# Designing a nanobody against a winged helix protein

The target is a winged helix DNA-binding domain-containing protein from the PVC group.

Target sequence: MQPLDIQQLDTTVHGPVRLGVLAALQVDGPLNFTTLRKRLKVSDGAIGLHLRKLEDTGYIKSSRAFVGRRPQTKYVLTRQGRKAFHAYLDQMQGLLDAVRGRGRQ

Starting nanobody, numbered sequentially along the chain: EVQLVESGGGVVQPGGSLRLSCAASGFSISDAYMYWYRQAAGIERELIASINIVGITNYVDSVKGRFTISRDNSENTMYLQMNSLRAEDTGLYYCAAYEVDPDDDVYQYWGQGTLVTVSS

Predicted complex (target, then binder):
């Protein structure tokens, strides 16, 4: 059995809140701050810090949108963020395969 | 110019079916997240169904099992099949899209709405 290589895990993606943000944006498209906070059940302050970290890394970006006449900031998963998220998922699949003995893939 | 045009609304009895269409022009729906919203009188628009770029769909509980969202990229058109319609489904139905271009800029588009009335 080869050693598990945790040093290659992207630490910006590897965390429950930031991972949850990336997953939600992948599945549901652009989402506003309030929707993300409610889905992830975190405080306004905590979600803000995580969104800032993802934005600073270039994995998400904010964009202006409207629902009816009301302006909203929507967060979108960037191409770079999508690549990083899927690379992380591939690494986690490899870890799961190794732990569960599902063969060499 | 970008447009989303809904059609297929009308008057139908409870238990009936309707199929709504959302024809897009000015952008490709294959690069967009597509949504159906519903607005009953005196209520804010509510998201009822979505379909993402790779075809994964989501529904609110009140329509799950009765409504089916789909897309036809070759016709650049999204659909909402509505079965087992109820009086509470009455409202204006809007399609919406978020397009992300190669520079990760997001563009939001809305249709003008099509009216669905479910009554005896």

All structures and outcomes here are computed rather than measured, with each effect drawn from a comparison of predicted interfaces.

## Design 1: Ile98, Asp102, His106, Tyr108

Problem: The binder takes isoleucine in place of Tyr98, aspartate in place of Pro102, histidine in place of Val106 and tyrosine in place of Gln108. In that order, the original CDR3 residues meet the target at Pro30 and Lys74; Arg79, faintly; Ser63 and Val76; and Ala65 and Phe66. What happens?

Solution: The design comes out behind its parent sequence in the prediction. It has no reliable pose, and no single replacement can be blamed.

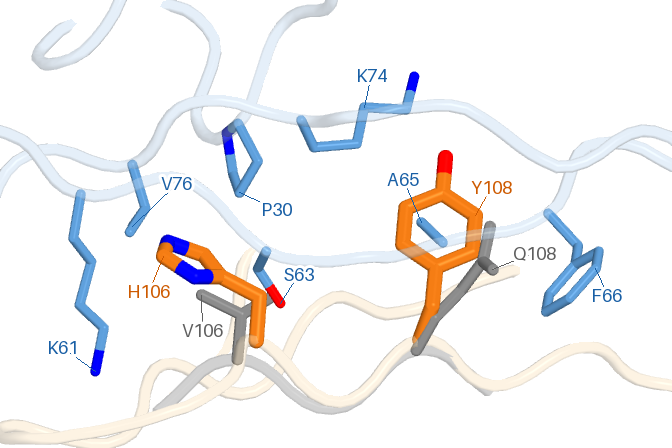
Tyr108 and His106 overlaid on the earlier pose near target Ser63, Ala65 and Val76, with old side chains gray, new ones orange and target residues blue. Only one of the repeated predictions is pictured each time, with dashes for its possible hydrogen bonds; only those that persist from model to model count as bonds in the text.

## Design 2: Asn105

Problem: In CDR3, Asp105 forms a salt bridge with target Lys61. What does asparagine in place of Asp105 do?

Solution: The prediction is level, and the parent sequence stays. Asparagine only grazes Lys61, suggesting that the bridge contributes little.

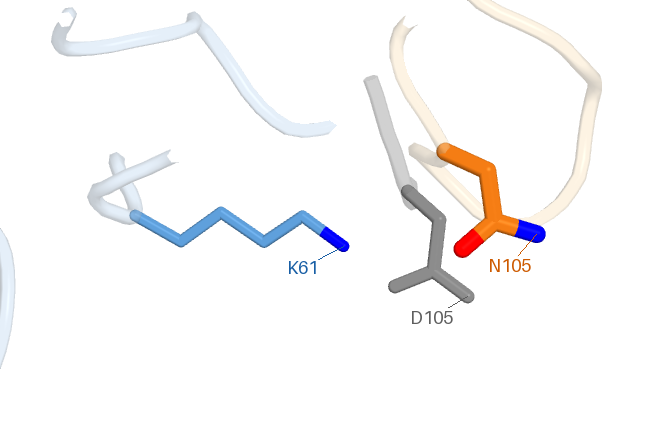
Asparagine in place of Asp105, beside target Lys61.

## Design 3: His108

Problem: Binder Gln108 rests on target Ala65 and hydrogen-bonds to the neighboring Phe66 backbone. How does histidine fare in its place?

Solution: It comes out even and is not kept. Histidine retains only the Ala65 contact, so the hydrogen bond seems dispensable.

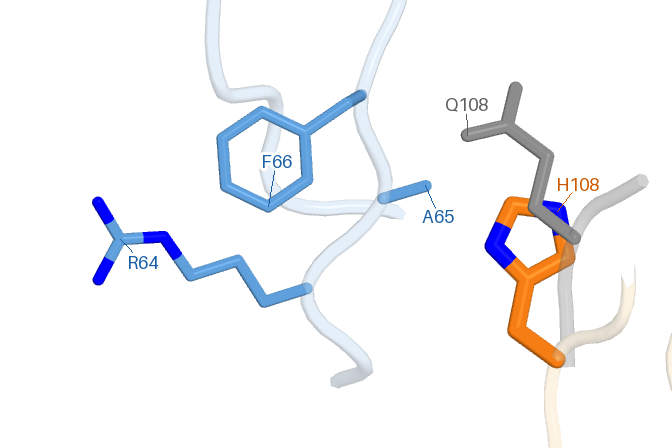
Histidine in place of Gln108, near target Ala65 and Phe66.

## Design 4: Phe33

Problem: In CDR1, Tyr33 covers target Asp28, Gly29 and Pro30 and hydrogen-bonds to target Arg82. What about phenylalanine in its place?

Solution: The design ties with the parent sequence, which stays. The hydroxyl may be optional, though the new pose is uncertain.

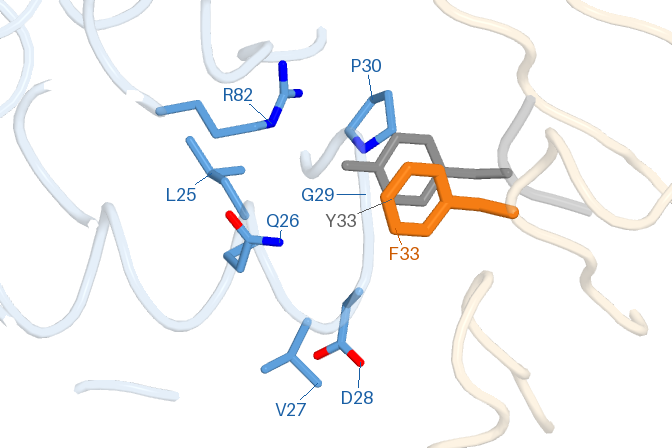
Phenylalanine in place of Tyr33, near target Pro30 and Arg82.

## Design 5: Ala33

Problem: Alanine in place of Tyr33 removes the binder's ring from that same target loop. What follows?

Solution: This design falls behind in the prediction. No dependable pose emerges, but the contrast with phenylalanine suggests that the ring provides useful packing.

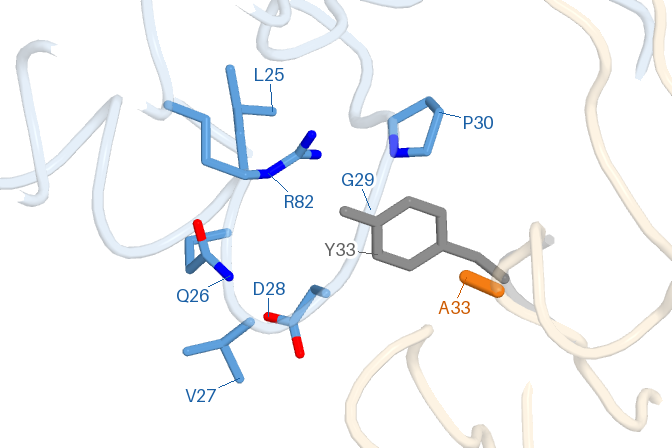
Alanine in place of Tyr33, overlaid on the earlier pose near target Gly29 and Pro30.

## Design 6: Tyr102

Problem: Binder Pro102 only brushes target Arg79. What does tyrosine in place of Pro102 bring?

Solution: The result is level, and proline stays. The pose is unresolved, but this position may be peripheral.

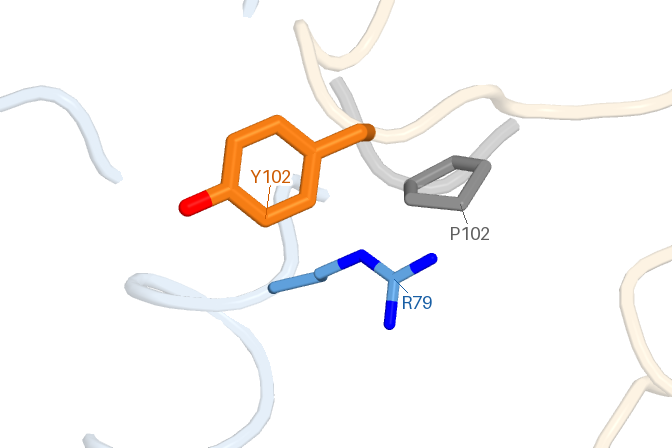
Tyrosine in place of Pro102, beside target Arg79.

## Design 7: Ile35

Problem: In CDR1, Tyr35 hydrogen-bonds to the backbone of target Asp28. How does isoleucine do in its place?

Solution: It comes out behind. The binder cannot be placed confidently; a plausible cause is that isoleucine lacks tyrosine's reach and hydroxyl.

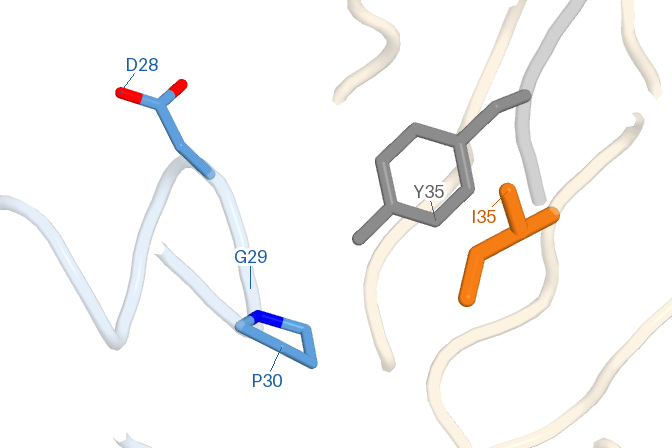
Isoleucine in place of Tyr35, near target Asp28.

## Design 8: Glu54

Problem: In CDR2, Val54 makes no lasting target contact. What comes of glutamate in place of Val54?

Solution: The design comes out ahead in the prediction and becomes the parent sequence. Glutamate lies against target His86 and hydrogen-bonds to it. A longer, polar side chain reaching this helix apparently outweighs two losses: binder Tyr33's packing against target Asp28, and framework Trp110's bond to target Phe66.

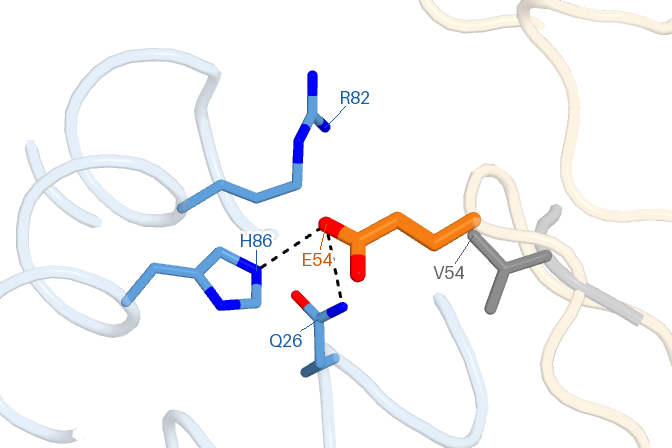
Glutamate in place of Val54, near target Gln26, Arg82 and His86.

## Design 9: Pro106

Problem: Binder Val106 sits against the target's strand residues Ser63 and Val76. What if proline takes its place?

Solution: The prediction puts it behind. Proline keeps both contacts and adds target Lys61, but other contacts shift, and binder Tyr98 loses its bond to target Lys74. The rigid ring may distort CDR3.

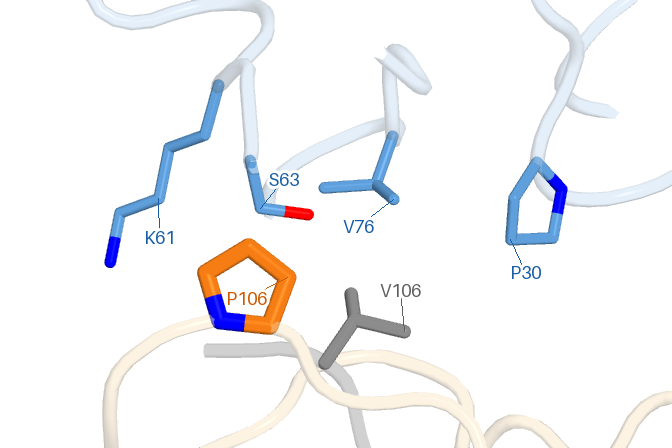
Proline in place of Val106, near target Lys61, Ser63 and Val76.

## Design 10: Tyr54, Trp100, Ser104, Gln105

Problem: The binder takes tyrosine in place of Glu54, tryptophan in place of Val100, serine in place of Asp104 and glutamine in place of Asp105. The originals meet the target at His86; Val76 and Arg79, lightly; Thr78 and the Arg79 backbone; and Lys61. How does this compare?

Solution: It lands far behind, without a trustworthy pose. Removing three acidic side chains may cost too many polar contacts, though the effects cannot be separated.

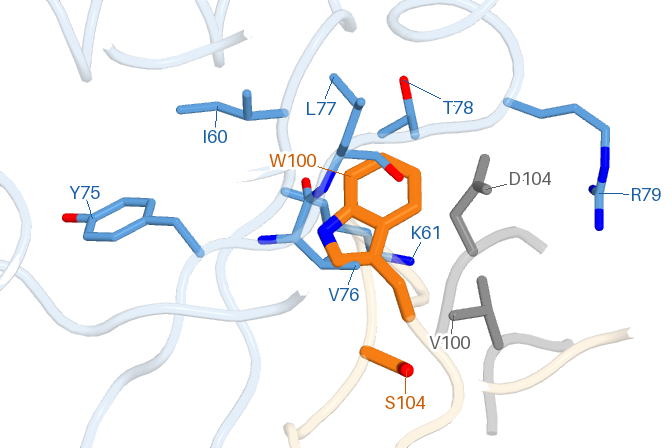
Ser104 and Trp100 overlaid on the earlier pose near target Val76, Thr78 and Arg79.

## Design 11: Gly35

Problem: Binder Tyr35 still bonds to the target's Asp28 backbone. What about glycine in its place?

Solution: The design comes out far behind. Its pose is uncertain, but deleting the side chain probably leaves a gap as well as breaking the bond.

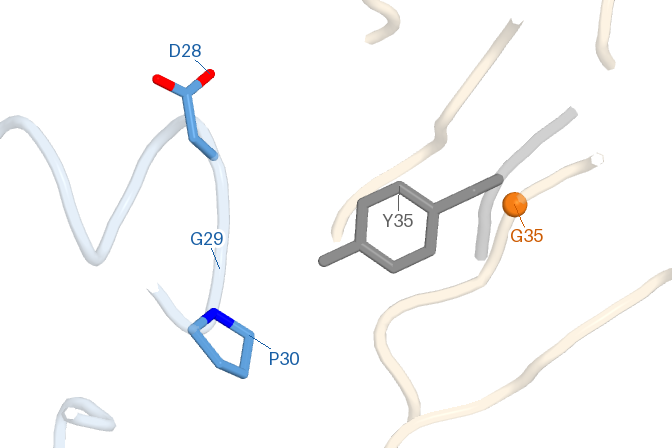
Glycine in place of Tyr35, near target Asp28.

## Design 12: Gly54, Arg58, Trp98, Tyr108

Problem: The binder takes glycine in place of Glu54, arginine in place of Asn58, tryptophan in place of Tyr98 and tyrosine in place of Gln108. The originals touch target His86; Val27 and Asp28, faintly; Pro30 and Lys74; and Phe66. What results?

Solution: The combination falls behind. Arg58 forms a salt bridge with target Asp28 and Trp98 adds target Ala65, but Gly54 loses contact and Tyr108 merely skims target Phe66. The losses may outweigh the gains.

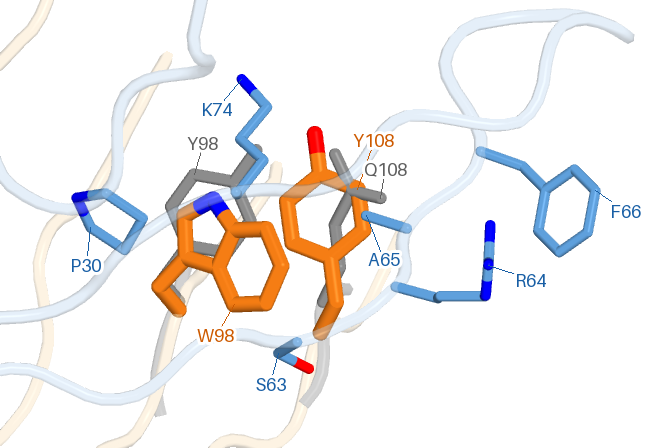
Trp98 and Tyr108 near target Pro30, Ala65, Phe66 and Lys74.

## Design 13: Met35

Problem: Methionine in place of Tyr35 puts a flexible chain where the binder bonds to target Asp28. How does it fare?

Solution: It trails the parent sequence. Methionine finds no stable contact, suggesting that hydrophobic bulk cannot substitute for tyrosine's ring and hydroxyl.

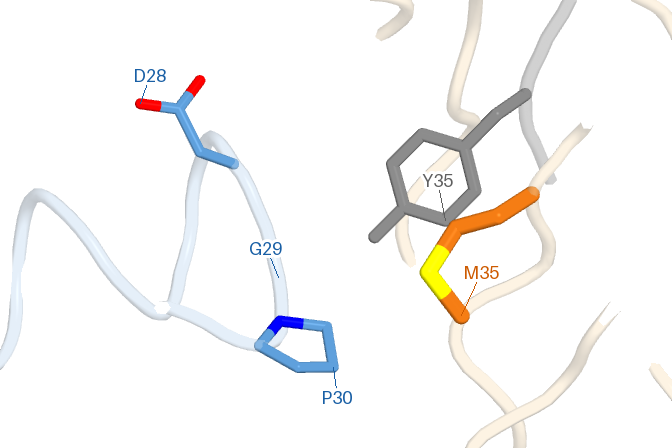
Methionine in place of Tyr35, near target Asp28.

## Design 14: Lys58

Problem: In CDR2, Asn58 hardly reaches target Val27 and Asp28. What does lysine in place of Asn58 do?

Solution: It comes out ahead and is carried forward. The longer, positive side chain forms a salt bridge with Asp28, which probably outweighs repulsion from nearby target Arg39.

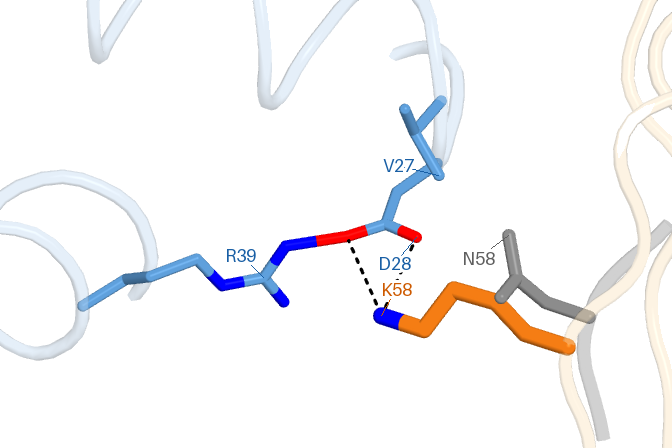
Lysine in place of Asn58, near target Val27, Asp28 and Arg39.

## Design 15: Pro106

Problem: Binder Val106 now touches target Pro30, Ser63 and Val76. How does proline do in its place in this parent sequence?

Solution: Again it finishes behind. Proline gains a backbone bond to Ser63 but leaves Pro30 and Val76, and binder Tyr98 again loses its bond to target Lys74, consistent with a distorted loop.

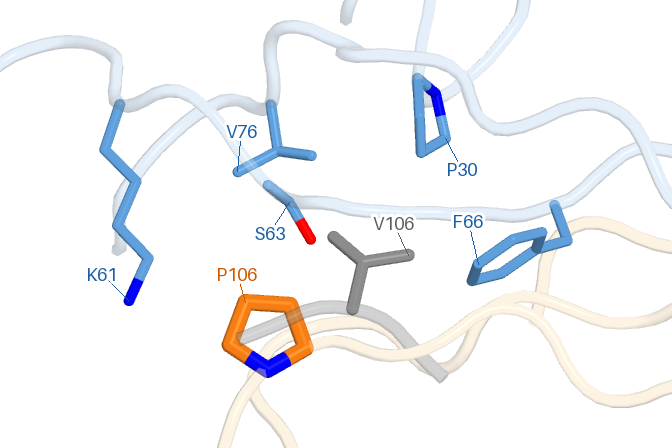
Proline in place of Val106, near target Pro30, Ser63 and Val76.

## Design 16: Leu33, Phe52, Tyr58, Glu98

Problem: The binder takes leucine in place of Tyr33, phenylalanine in place of Asn52, tyrosine in place of Lys58 and glutamate in place of Tyr98. The originals engage target Gly29 and Pro30; the Gln26 backbone; Asp28; and Pro30 and Lys74. What happens?

Solution: The prediction puts it far behind, with no settled pose. Losing two rings around Pro30 along with the salt bridge is a possible cause.

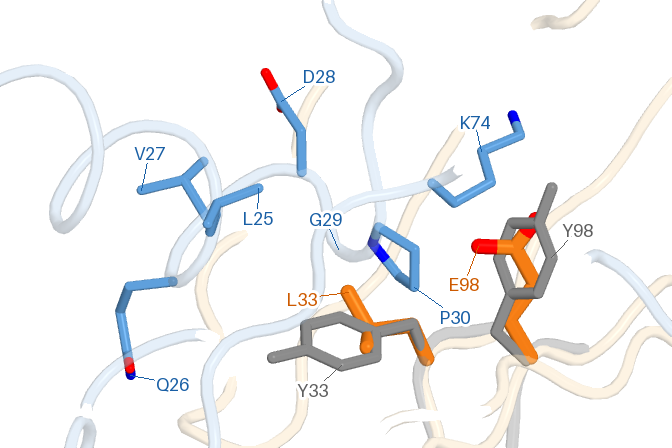
Leu33 and Glu98 overlaid on the earlier pose near target Gly29, Pro30 and Lys74.

## Design 17: Ser53, Trp98, Glu102, Ile106

Problem: The binder takes serine in place of Ile53, tryptophan in place of Tyr98, glutamate in place of Pro102 and isoleucine in place of Val106. The originals meet target Arg82, faintly; Pro30 and Lys74; Arg79, faintly; and Pro30, Ser63 and Val76. Where does this land?

Solution: It comes out ahead and becomes the parent sequence. Ser53 hydrogen-bonds to target Arg82, Trp98 spreads over target Pro30, Ala65 and Lys74, and Ile106 also reaches Lys74, while Glu102 remains marginal. Fuller packing and the new bond may both help, but no replacement earns the credit alone.

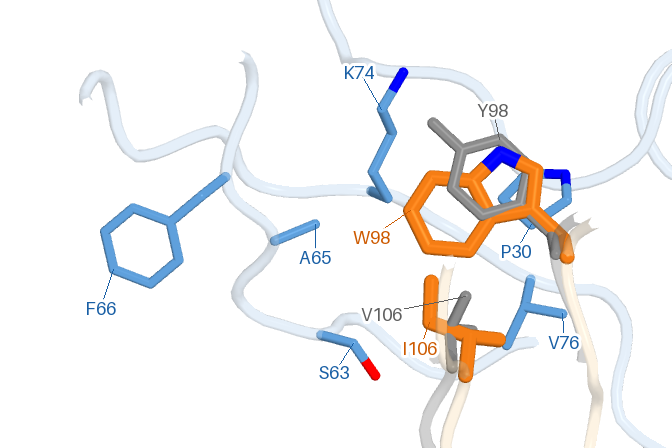
Ile106 and Trp98 near target Pro30, Ala65, Lys74 and Val76.

## Design 18: His52, Val54, Trp58, Ile98

Problem: The binder takes histidine in place of Asn52, valine in place of Glu54, tryptophan in place of Lys58 and isoleucine in place of Trp98. The originals contact target Gln26; Gln26 and His86; Val27 and Asp28; and Pro30, Ala65 and Lys74. What follows?

Solution: The design falls far behind. His52 preserves the bond to the target's Gln26 backbone, but Glu54's hydrogen bonds, Lys58's salt bridge and the packing against target Ala65 vanish, which together probably explains the drop.

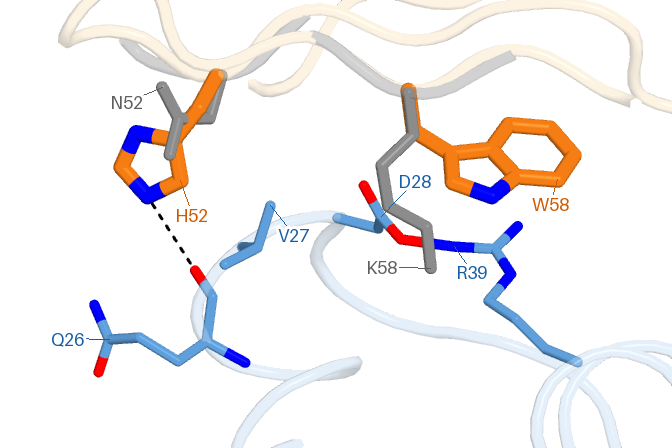
Trp58 and His52 near target Gln26, Val27, Asp28 and Arg39, with the old binder overlaid on the new pose.

## What this target wants

The best overall is design 17: EVQLVESGGGVVQPGGSLRLSCAASGFSISDAYMYWYRQAAGIERELIASINSEGITKYVDSVKGRFTISRDNSENTMYLQMNSLRAEDTGLYYCAAWEVDEDDDIYQYWGQGTLVTVSS

It carries Ser53, Glu54, Lys58, Trp98, Glu102 and Ile106 and comes out far ahead of the start, with moderate confidence in its predicted interface.

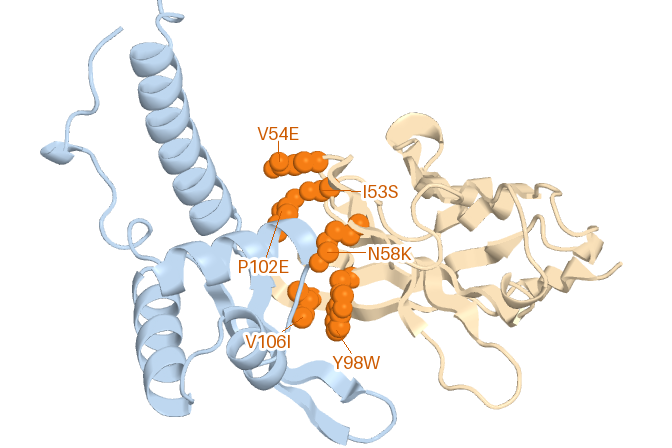
The final complex, with the target pale blue, the binder pale orange and changed side chains as orange spheres.

The predictions favor aromatic binder residues around the target's Asp28 to Pro30 stretch: a ring at 33, tyrosine at 35, and tyrosine or tryptophan at 98. In CDR2 they favor polar side chains that reach the target's helices, especially glutamate at 54 for His86 and lysine at 58 for Asp28, and perhaps serine at 53 for Arg82. Valine or isoleucine at binder position 106 suits the target's strands, while 102, 105 and 108 appear more tolerant. The predictions disfavor proline at 106, alanine at 33, nonaromatic residues at 35, and combinations that strip away several polar contacts.